# Substitutions in an antibody Fv against a DUF732 protein

The target is a DUF732 domain-containing protein from Geodermatophilus sabuli, possibly just one domain of it. The site is a largely hydrophobic surface formed by several helices and the C-terminal tail.

Target sequence: MPIPAPGQTEAEARDEAYLRILAQRPNLSTDATRLFDLADVTCRGFVTGGTGEDVAADLLDRGLSGADASFVAALATYAYCPLFFEDVVYL

Starting Fv, heavy and light variable domains: VH: EVQLVQSGAEVKKPGSSVKVSCKASGGLFEFLAISWVRQAPGQGLEWMGGYFEVLDTKNYAQKFQGRVTITADESTSTAYMELSSLRSEDTAVYYCARHRVLGIPYTDPFLSAFLYWGQGTLVTVSS VL: DIQMTQSPSSLSASVGDRVTITCRASQSISNKLNWYQQKPGKAPKLLIYDASSLLSGVPSRFSGSGSGTDFTLTISSLQPEDFATYYCQQSRELPGTFGQGTKLEIK

Backbone model:
């Protein structure tokens, strides 16, 4: 499924997959802007030198449960900053 | 670290089925792209198929299409491979292996190297 | 399917030797070529991905080169623990196919 549809850019396919997967989690916001902000928080946290624990804490501070924070961090890194994926997948 | 621990060796008769398990530890299971690769005695390696839960992506090698079923149970962090209509040439060591991450949505998740491997499960098919 | 052919099928070498193993693809695979080491009774172990990228923790005596159809794995100074069978594998298209293997024996 993540392969872009005809006429769809890679970025559009990535964004669609990100939102669709998160929509399956009932306790997360349904607002796309808020969900993309969580990805920004995650990836910028690593880019600025934070650890997986620092990123998880930032997500918790934004109101996520522990399970949702772990899931969001894993999906956000997988989709938007894959260099950092291995820093969160084992938390 | 991720560890992949497989079920024990099996002896099967021709025509029967085998289901091999692969328990993953040390990771978020739905984010592990896991393939099955087999190796007949004294032979090379052969990809059979894979499953990646978070993207709901499943792919089987054409050679095994119709005989192989790959499933997963997130609650136990366990992947399964079932091979039916067994023949003597299906005697092999069966491995599960986790792929390197390529990110989404660039390519098929099974188009990357096999980063971590289970210990292997010997399946012997004999009359 | 893309066929992967390794040479040689086996070789014997001494500790300290430079060893070269080659792998040829039946069509261009760009740099999508991976190398694995397998010791008897053990699962394969990834050494090199994307032709030349050395996996973290793999000794620097291992190196890979090539692009297109012709690829090489080199061990610059063979060690006793390098006794194993080596496999190349293409990851350009499914099914990801393996070479037949090269058995490296220490004299």
């Amino acid at each position: 499924m993540p392969i872009p549809a005809p006429g769809q850019t890679e970025a559009e396919a990535r964004d669609e997959a990100y939102l669709r997967i998160l929509a399956q989690r009932p306790n997360l916001s349904t607002d796309a802007t808020r969900l993309f902000d969580l990805a920004d928080v995650t990836c910028r946290g690593f880019v600025t030198g934070g650890t997986g624990e620092d990123v998880a804490a930032d997500l918790l501070d934004r109101g996520l449960s522990g399970a949702d924070a772990s899931f969001v961090a894993a999906l956000a890194t997988y989709a938007y900053c894959p260099l950092f994926f291995e820093d969160v997948v084992y938390l | 670290e991720v560890q992949l621990v497989q079920s024990g060796a099996e002896v099967k008769k021709p025509g029967s089925s085998v289901k091999v398990s692969c328990k993953a530890s040390g990771g978020l299971f739905e984010f592990l792209a896991i393939s099955w690769v087999r190796q007949a005695p004294g032979q090379g390696l052969e990809w059979m198929g894979g499953y990646f839960e978070v993207l709901d992506t499943k792919n089987y090698a054409q050679k095994f299409q119709g005989r192989v079923t790959i499933t997963a149970d997130e609650s136990t962090s366990t992947a399964y491979m079932e091979l039916s209509s067994l023949r003597s040439e299906d005697t092999a060591v069966y491995y599960c292996a986790r792929h390197r991450v390529l990110g989404i949505p660039y390519t098929d998740p099974f188009l990357s190297a096999f980063l971590y491997w289970g210990q292997g499960t010997l399946v012997t098919v004999s009359s | 399917d893309i066929q992967m052919t390794q040479s040689p099928s086996s070789l014997s070498a001494s500790v300290g030797d430079r060893v070269t193993i080659t792998c040829r693809a039946s069509q261009s695979i760009s740099n999508k070529l991976n190398w694995y080491q397998q010791k008897p009774g053990k699962a394969p172990k990834l050494l090199i991905y994307d032709a030349s990228s050395l996996l973290s923790g793999v000794p620097s005596r291992f190196s890979g080169s090539g692009s297109g159809t012709d690829f090489t794995l080199t061990i610059s100074s063979l060690q006793p623990e390098d006794f194993a069978t080596y496999y190349c594998q293409q990851s350009r298209e499914l099914p990801g196919t393996f070479g037949q293997g090269t058995k490296l024996e220490i004299k």

All structures, and all judgments of whether binding rises, falls or holds, are computed rather than measured. Numbering is sequential along each chain and follows no antibody scheme. Binder residues are labelled by chain, and unlabelled residues are the target's.

The starting design engages the site through its heavy chain and serves as the first reference. Each mutant is built on the reference and replaces it only if predicted to bind better.

## Heavy G to I at position 27, E to V at 30, F to L at 31

Heavy G27 grazes V89 and Y90, heavy E30 rests on F71, and heavy F31 sits among F71, A74, L75 and F85, all from CDR-H1. The predicted outcome is a large loss of affinity. No reliable pose emerges. Losing the ring at heavy 31 is a plausible cause, but the substitutions are not separated here.

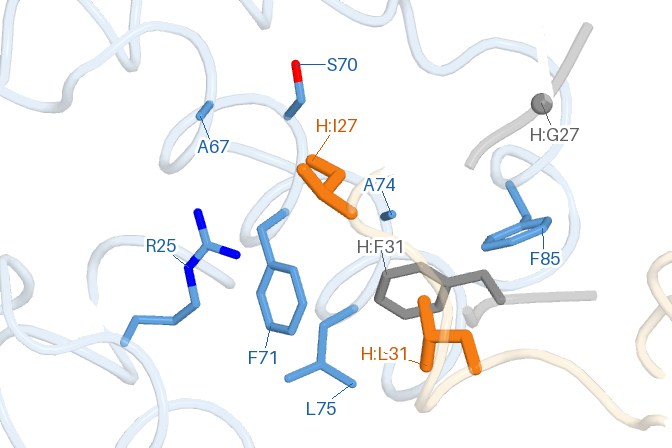
Heavy F to L at position 31 and G to I at 27, with old side chains gray, new ones orange, and target residues including F71, A74, L75 and F85 blue. These views use one predicted model apiece and draw its polar contacts as dashes; the text counts only contacts that most of the models share.

## Heavy F to E at position 52, T to V at 57, G to V at 103

In CDR-H2, heavy F52 lies against Y78 and heavy T57 has no stable contact, while heavy G103 in CDR-H3 brushes P82. Predicted binding moves sharply downward. The complex cannot be modelled confidently. A carboxylate may be a poor replacement for the ring beside Y78, though either valine could contribute.

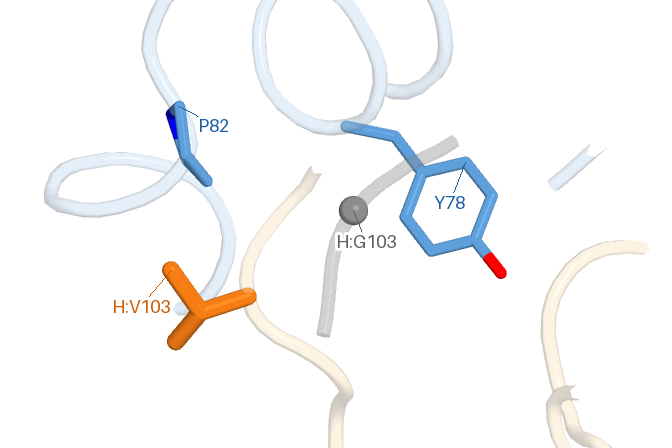
Heavy G to V at position 103, with target Y78 and P82.

## Heavy V to Q at position 54

Heavy V54 in CDR-H2 makes a hydrophobic contact with I21. With glutamine there, modelled binding weakens greatly. Again there is no trustworthy pose, so we can only infer that a longer, polar side chain suits I21 poorly.

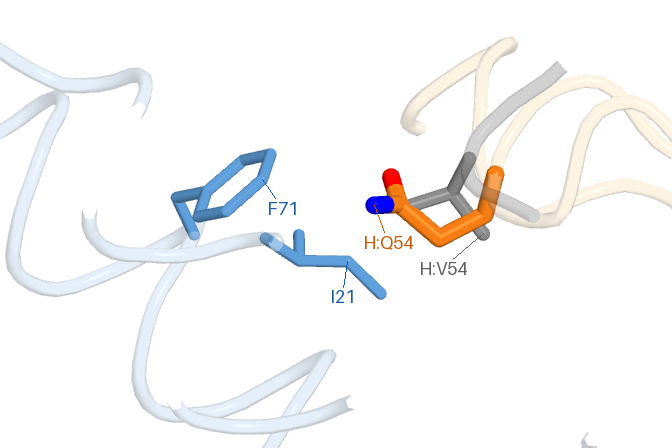
Heavy V to Q at position 54, with target I21 and F71.

## Heavy G to I at position 27

Heavy G27, lacking a side chain, only skims V89 and Y90. When isoleucine alone is introduced, predicted binding is greatly improved, and this mutant becomes the reference.

Heavy I27 lies against both residues, heavy G26 gains a backbone hydrogen bond with L91, and heavy L28 also reaches L91. The branched side chain probably buries the hydrophobic tail while steadying an extended backbone alongside it. The earlier triple mutant's loss therefore seems to involve heavy position 30 or 31.

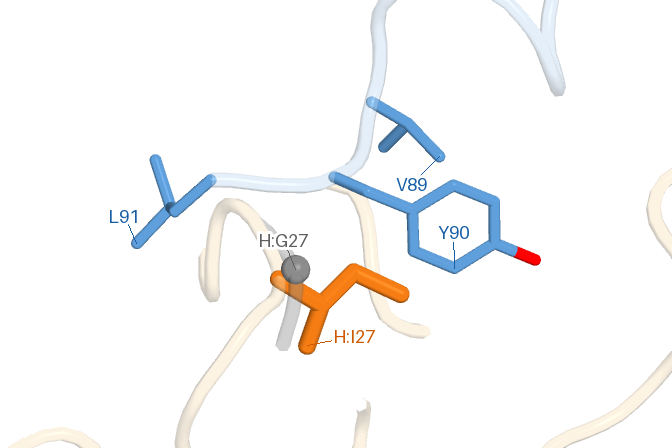
Heavy G to I at position 27, with target V89, Y90 and L91.

## Heavy L to I at position 28

Heavy L28 touches S70, V89 and L91 and hydrogen-bonds to V89, backbone to backbone. Compared with the reference, the mutant shows essentially no change in predicted affinity, and leucine stays. Isoleucine preserves all those interactions, and heavy F31 picks up V89. Either aliphatic shape appears to serve.

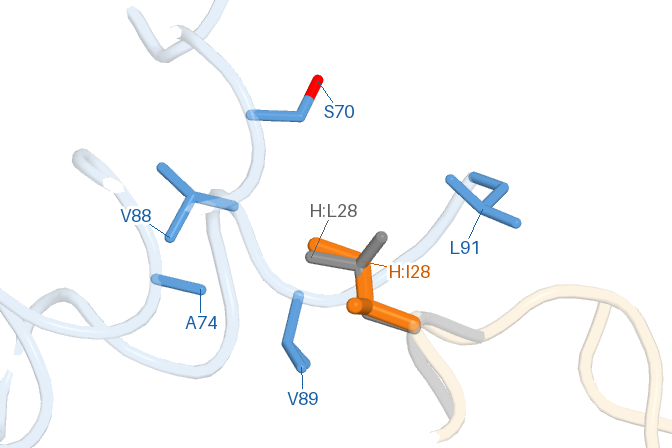
Heavy L to I at position 28, with target S70, V89 and L91.

## Heavy F to N at position 52

This substitution removes the ring of heavy F52 from beside Y78. The prediction is a large loss of affinity. Asparagine finds no lasting contact and the pose shifts: heavy R98 loses its salt bridge with E86, and heavy V101 leaves Y78 and F85. The ring may help seat the wider interface.

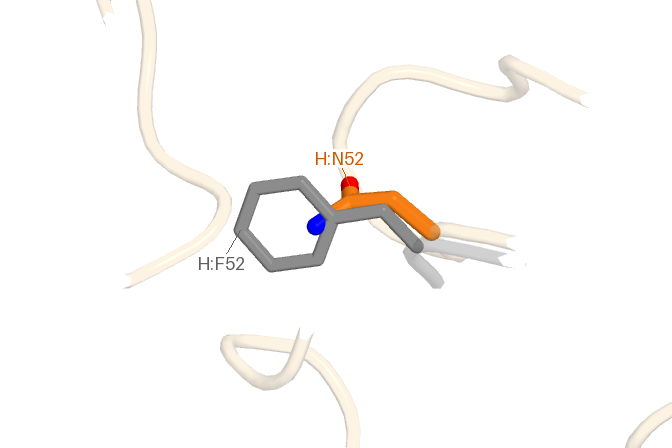
Heavy F to N at position 52, with the old binder laid onto the new pose.

## Heavy I to M at position 104

Heavy I104 in CDR-H3 touches A79 in the starting design but has no steady partner in the reference. With methionine, predicted binding improves, and the substitution is carried forward. Heavy M104 reaches R14, Y78 and A79, and its backbone hydrogen-bonds to that of Y78. A flexible, unbranched side chain probably settles between the helices more easily, letting the main chain approach.

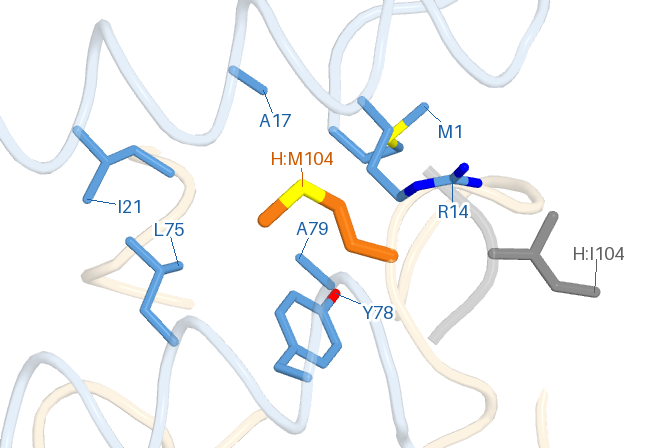
Heavy I to M at position 104, with target R14, Y78 and A79 and the old binder laid onto the new pose.

## Heavy G to F at position 26

Heavy G26 in CDR-H1 hydrogen-bonds to the L91 backbone. When phenylalanine is introduced, modelled binding is severely weakened. The ring meets V89, but the L91 bond disappears and heavy I27 and L28 both lose V89, backbone bond included. Although heavy L28 finds F71, the disrupted pairing with the tail probably costs much more.

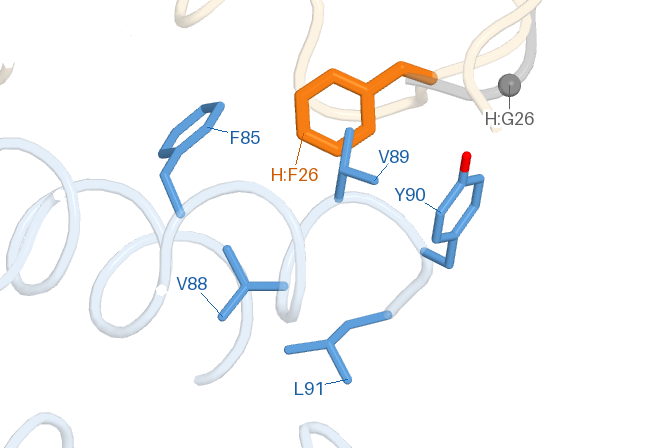
Heavy G to F at position 26, with target V89, Y90 and L91.

## Heavy A to V at position 33

Heavy A33 in CDR-H1 has no consistent target contact. Against the reference, the mutant shows about the same computed affinity and is not kept. Valine also stays clear of the target, which may explain the indifference. Heavy M104 gains A17 without evident benefit.

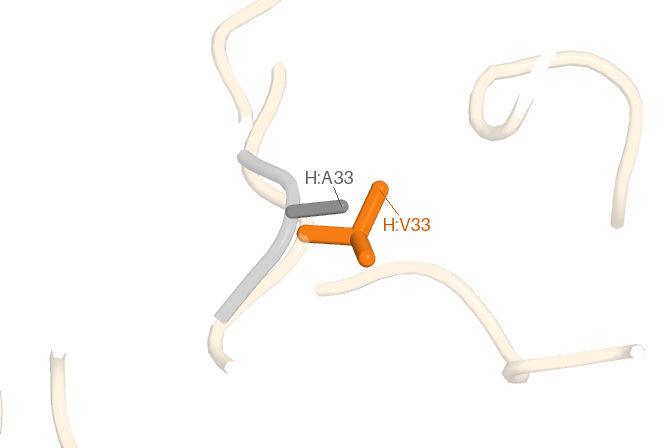
Heavy A to V at position 33, with no target residue near enough to draw.

## Heavy G to P at position 26

Proline replaces the glycine that bonds to the L91 backbone. The expected result is a large drop in affinity. Heavy P26 merely brushes Y90 and the bond is gone, while heavy I27 loses V89 and heavy L28 loses L91. Proline has no amide hydrogen, but phenylalanine also loses the bond, so the likelier common requirement is glycine's small size or backbone freedom.

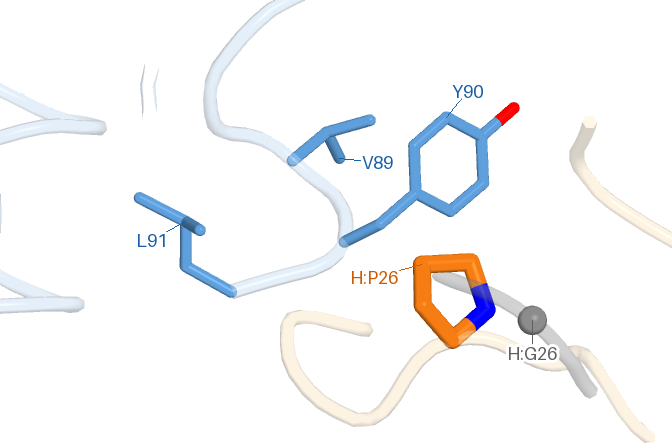
Heavy G to P at position 26, with target V89, Y90 and L91.

## Heavy F to I at position 52

Here the heavy F52 ring against Y78 becomes an aliphatic side chain. Predicted binding heads steeply downward. Isoleucine still touches Y78, heavy M104 gains A17 and heavy L28 loses L91, which hardly explains so large an effect. Together with the asparagine mutant, this suggests that the ring's size or flatness matters.

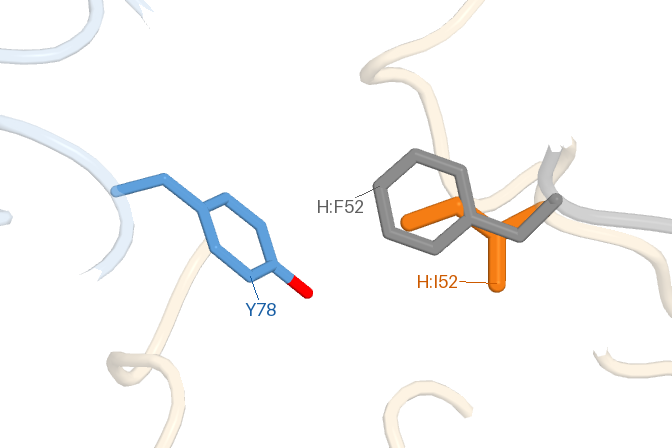
Heavy F to I at position 52, with target Y78.

## Heavy L to W at position 55, M to Y at 104, Y to V at 116

Heavy L55 in CDR-H2 leans on Y78, heavy M104 engages R14, Y78 and A79, and heavy Y116 in CDR-H3 grazes Y90. With these substitutions, predicted binding weakens.

Heavy W55 spreads over M1, P2, A17, I21, L75 and Y78 and hydrogen-bonds to Y78. Heavy Y104 keeps the backbone bond but trades packing against Y78 for M1. Heavy V116 has no steady contact, and heavy R98 settles against Y90. Broader contact evidently need not mean a better fit, though no single substitution can be blamed.

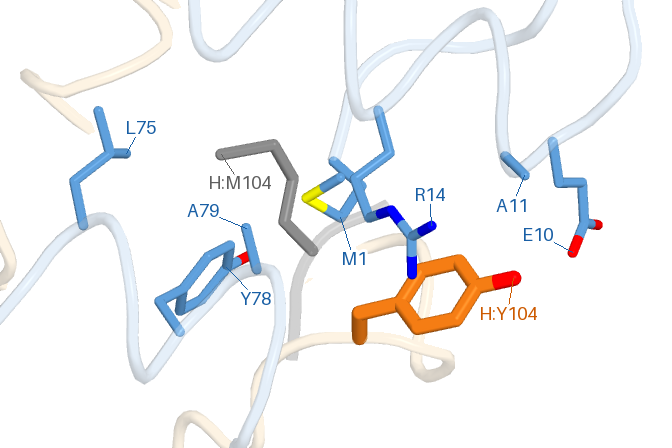
Heavy M to Y at position 104, with target M1, R14, Y78 and A79.

## Heavy F to W at position 31

Heavy F31 nestles among F71, A74, L75, F85 and V89. When tryptophan takes its place, computed binding is greatly weakened. The indole keeps those neighbours and adds Y78, and heavy M104 reaches M1. However, heavy E30 leaves F71 and heavy R98 loses its hydrogen bond to Y90. The larger ring may disturb the surroundings of a pocket that phenylalanine already fills.

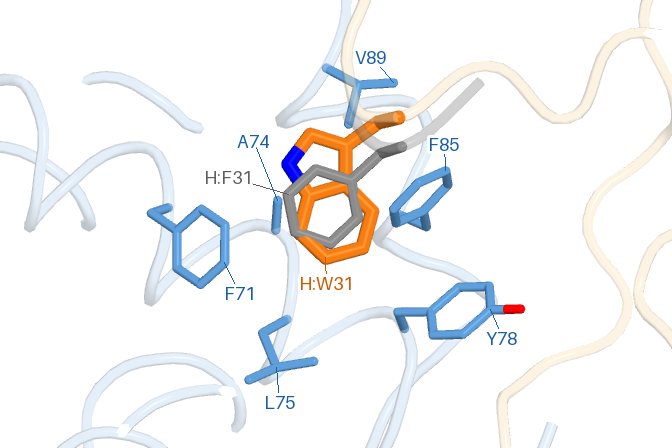
Heavy F to W at position 31, with target F71, A74, L75, Y78, F85 and V89.

## Heavy I to G at position 27, E to Q at 30, M to I at 104

Heavy I27 covers V89 and Y90, heavy E30 touches F71, and heavy M104 meets R14, Y78 and A79. Relative to the reference, this mutant shows a large loss of predicted affinity. Heavy Q30 retains F71, but heavy G27 only skims the tail, heavy I104 disengages, and the backbone bonds to L91 and Y78 vanish. Undoing both earlier gains is the likely cause; the effect of glutamine itself is unresolved.

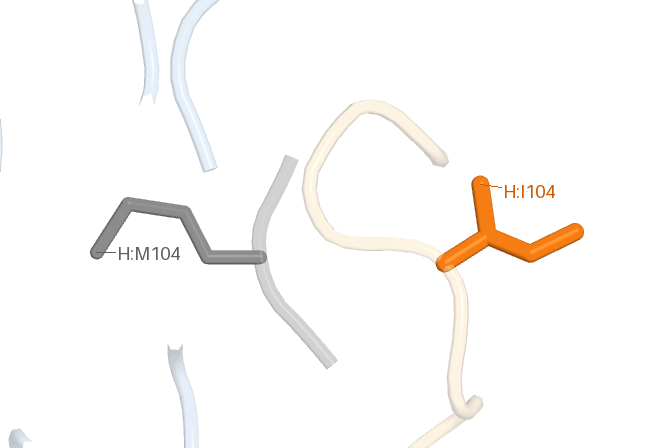
Heavy M to I at position 104, with the old binder laid onto the new pose.

## Heavy P to A at position 105, Y to A at 106, T to P at 107

This CDR-H3 stretch faces the target's N-terminus, with heavy P105 against M1 and heavy Y106 and T107 just reaching it. The predicted outcome is a gain of affinity, and the mutant becomes the reference.

Heavy A105 only grazes M1, but heavy A106 and P107 both form backbone hydrogen bonds with it, and heavy M104 adds A17. Moving the proline and shedding bulk may turn the main chain toward M1. The credit belongs to the set as a whole.

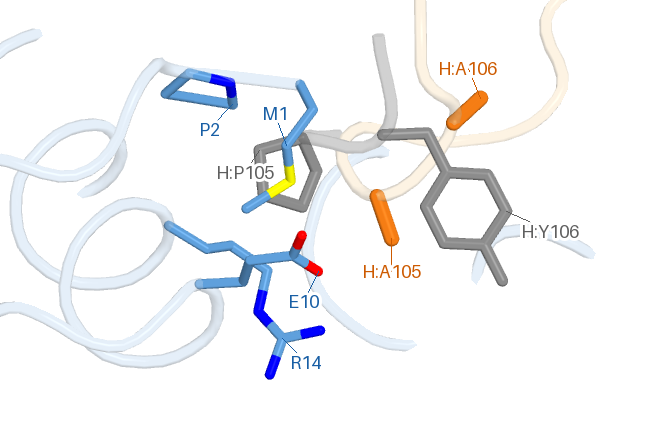
Heavy Y to A at position 106 and P to A at 105, with target M1, P2, E10 and R14.

## Heavy R to L at position 98

Heavy R98, at the base of CDR-H3, forms a salt bridge with E86 and a hydrogen bond to Y90. The direction of predicted binding is downward. Leucine can supply neither interaction and finds no stable contact in exchange, which probably accounts for the loss.

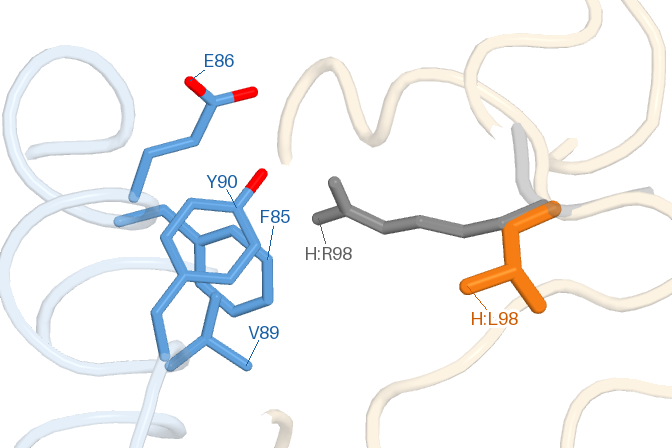
Heavy R to L at position 98, with target F85, E86, V89 and Y90.

## Heavy V to Y at position 101

Heavy V101 in CDR-H3 fits against Y78 and F85. With tyrosine, modelled binding weakens sharply. Heavy Y101 retains only F85, while heavy L55 loses Y78 and heavy M104 loses A17. The ring is probably too bulky here and displaces neighbouring contacts.

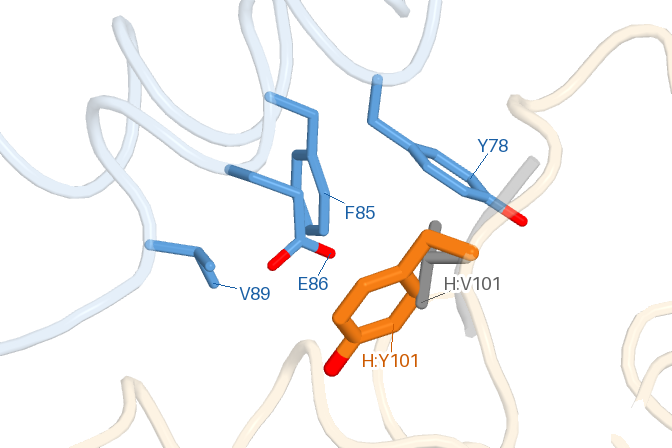
Heavy V to Y at position 101, with target Y78, F85, E86 and V89.

## Heavy G to V at position 26, V to S at 54, A to F at 106

Heavy G26 and A106 make backbone bonds with L91 and M1 respectively, and heavy V54 touches I21. When these substitutions enter the reference, predicted binding is much weakened.

Both bonds go, and heavy S54 leaves I21. The pose shifts, moving heavy I27 from V89 to S70 and F71 and taking heavy framework residue V2 off Y90. This fits the earlier sensitivity of heavy positions 26 and 54, though the loss cannot be apportioned.

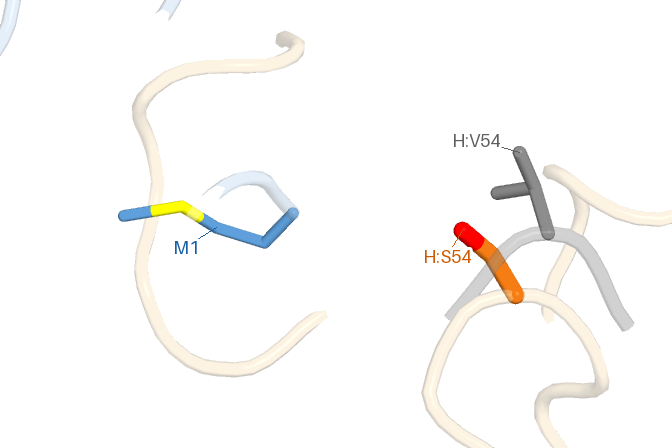
Heavy V to S at position 54, with target M1 and the old binder laid onto the new pose.

## The final design and what the target wants

The best design carries heavy G to I at position 27, I to M at 104, P to A at 105, Y to A at 106 and T to P at 107, with the light chain unchanged. It is predicted to bind far better than the start, through a confidently modelled interface.

Final sequence: VH: EVQLVQSGAEVKKPGSSVKVSCKASGILFEFLAISWVRQAPGQGLEWMGGYFEVLDTKNYAQKFQGRVTITADESTSTAYMELSSLRSEDTAVYYCARHRVLGMAAPDPFLSAFLYWGQGTLVTVSS VL: DIQMTQSPSSLSASVGDRVTITCRASQSISNKLNWYQQKPGKAPKLLIYDASSLLSGVPSRFSGSGSGTDFTLTISSLQPEDFATYYCQQSRELPGTFGQGTKLEIK

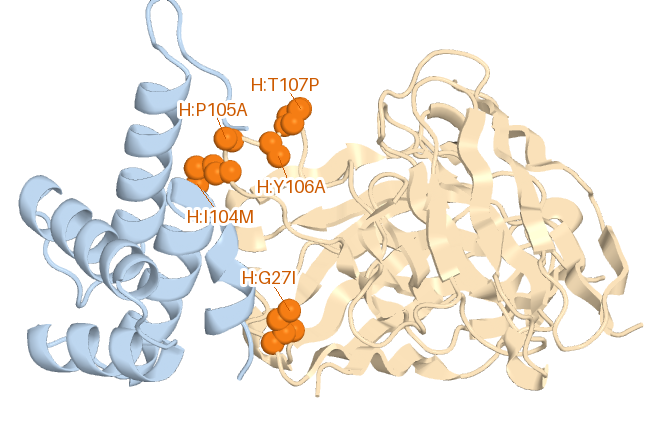
The final complex, with the target pale blue, the binder pale orange, and side chains that differ from the start as orange spheres.

The predictions favor a closely fitted hydrophobic centre: phenylalanine at heavy 31 among F71, A74, L75 and F85, phenylalanine at heavy 52 against Y78, and compact valines at heavy 54 and 101. Beside these, they favor flexible methionine at heavy 104 and arginine at heavy 98 to meet E86 and Y90.

They also favor backbone hydrogen bonds to both ends of the target chain. The C-terminal tail suits glycine at heavy 26, isoleucine at heavy 27, and leucine or isoleucine at heavy 28. M1 suits heavy A105, A106 and P107 taken together, though these chain ends could differ in a longer protein.

The predictions argue against replacing heavy G26, enlarging heavy F31 or V101, removing the heavy F52 ring, making heavy 54 polar, or giving up the charge of heavy R98. Extra contact is a poor trade when it unseats these interactions.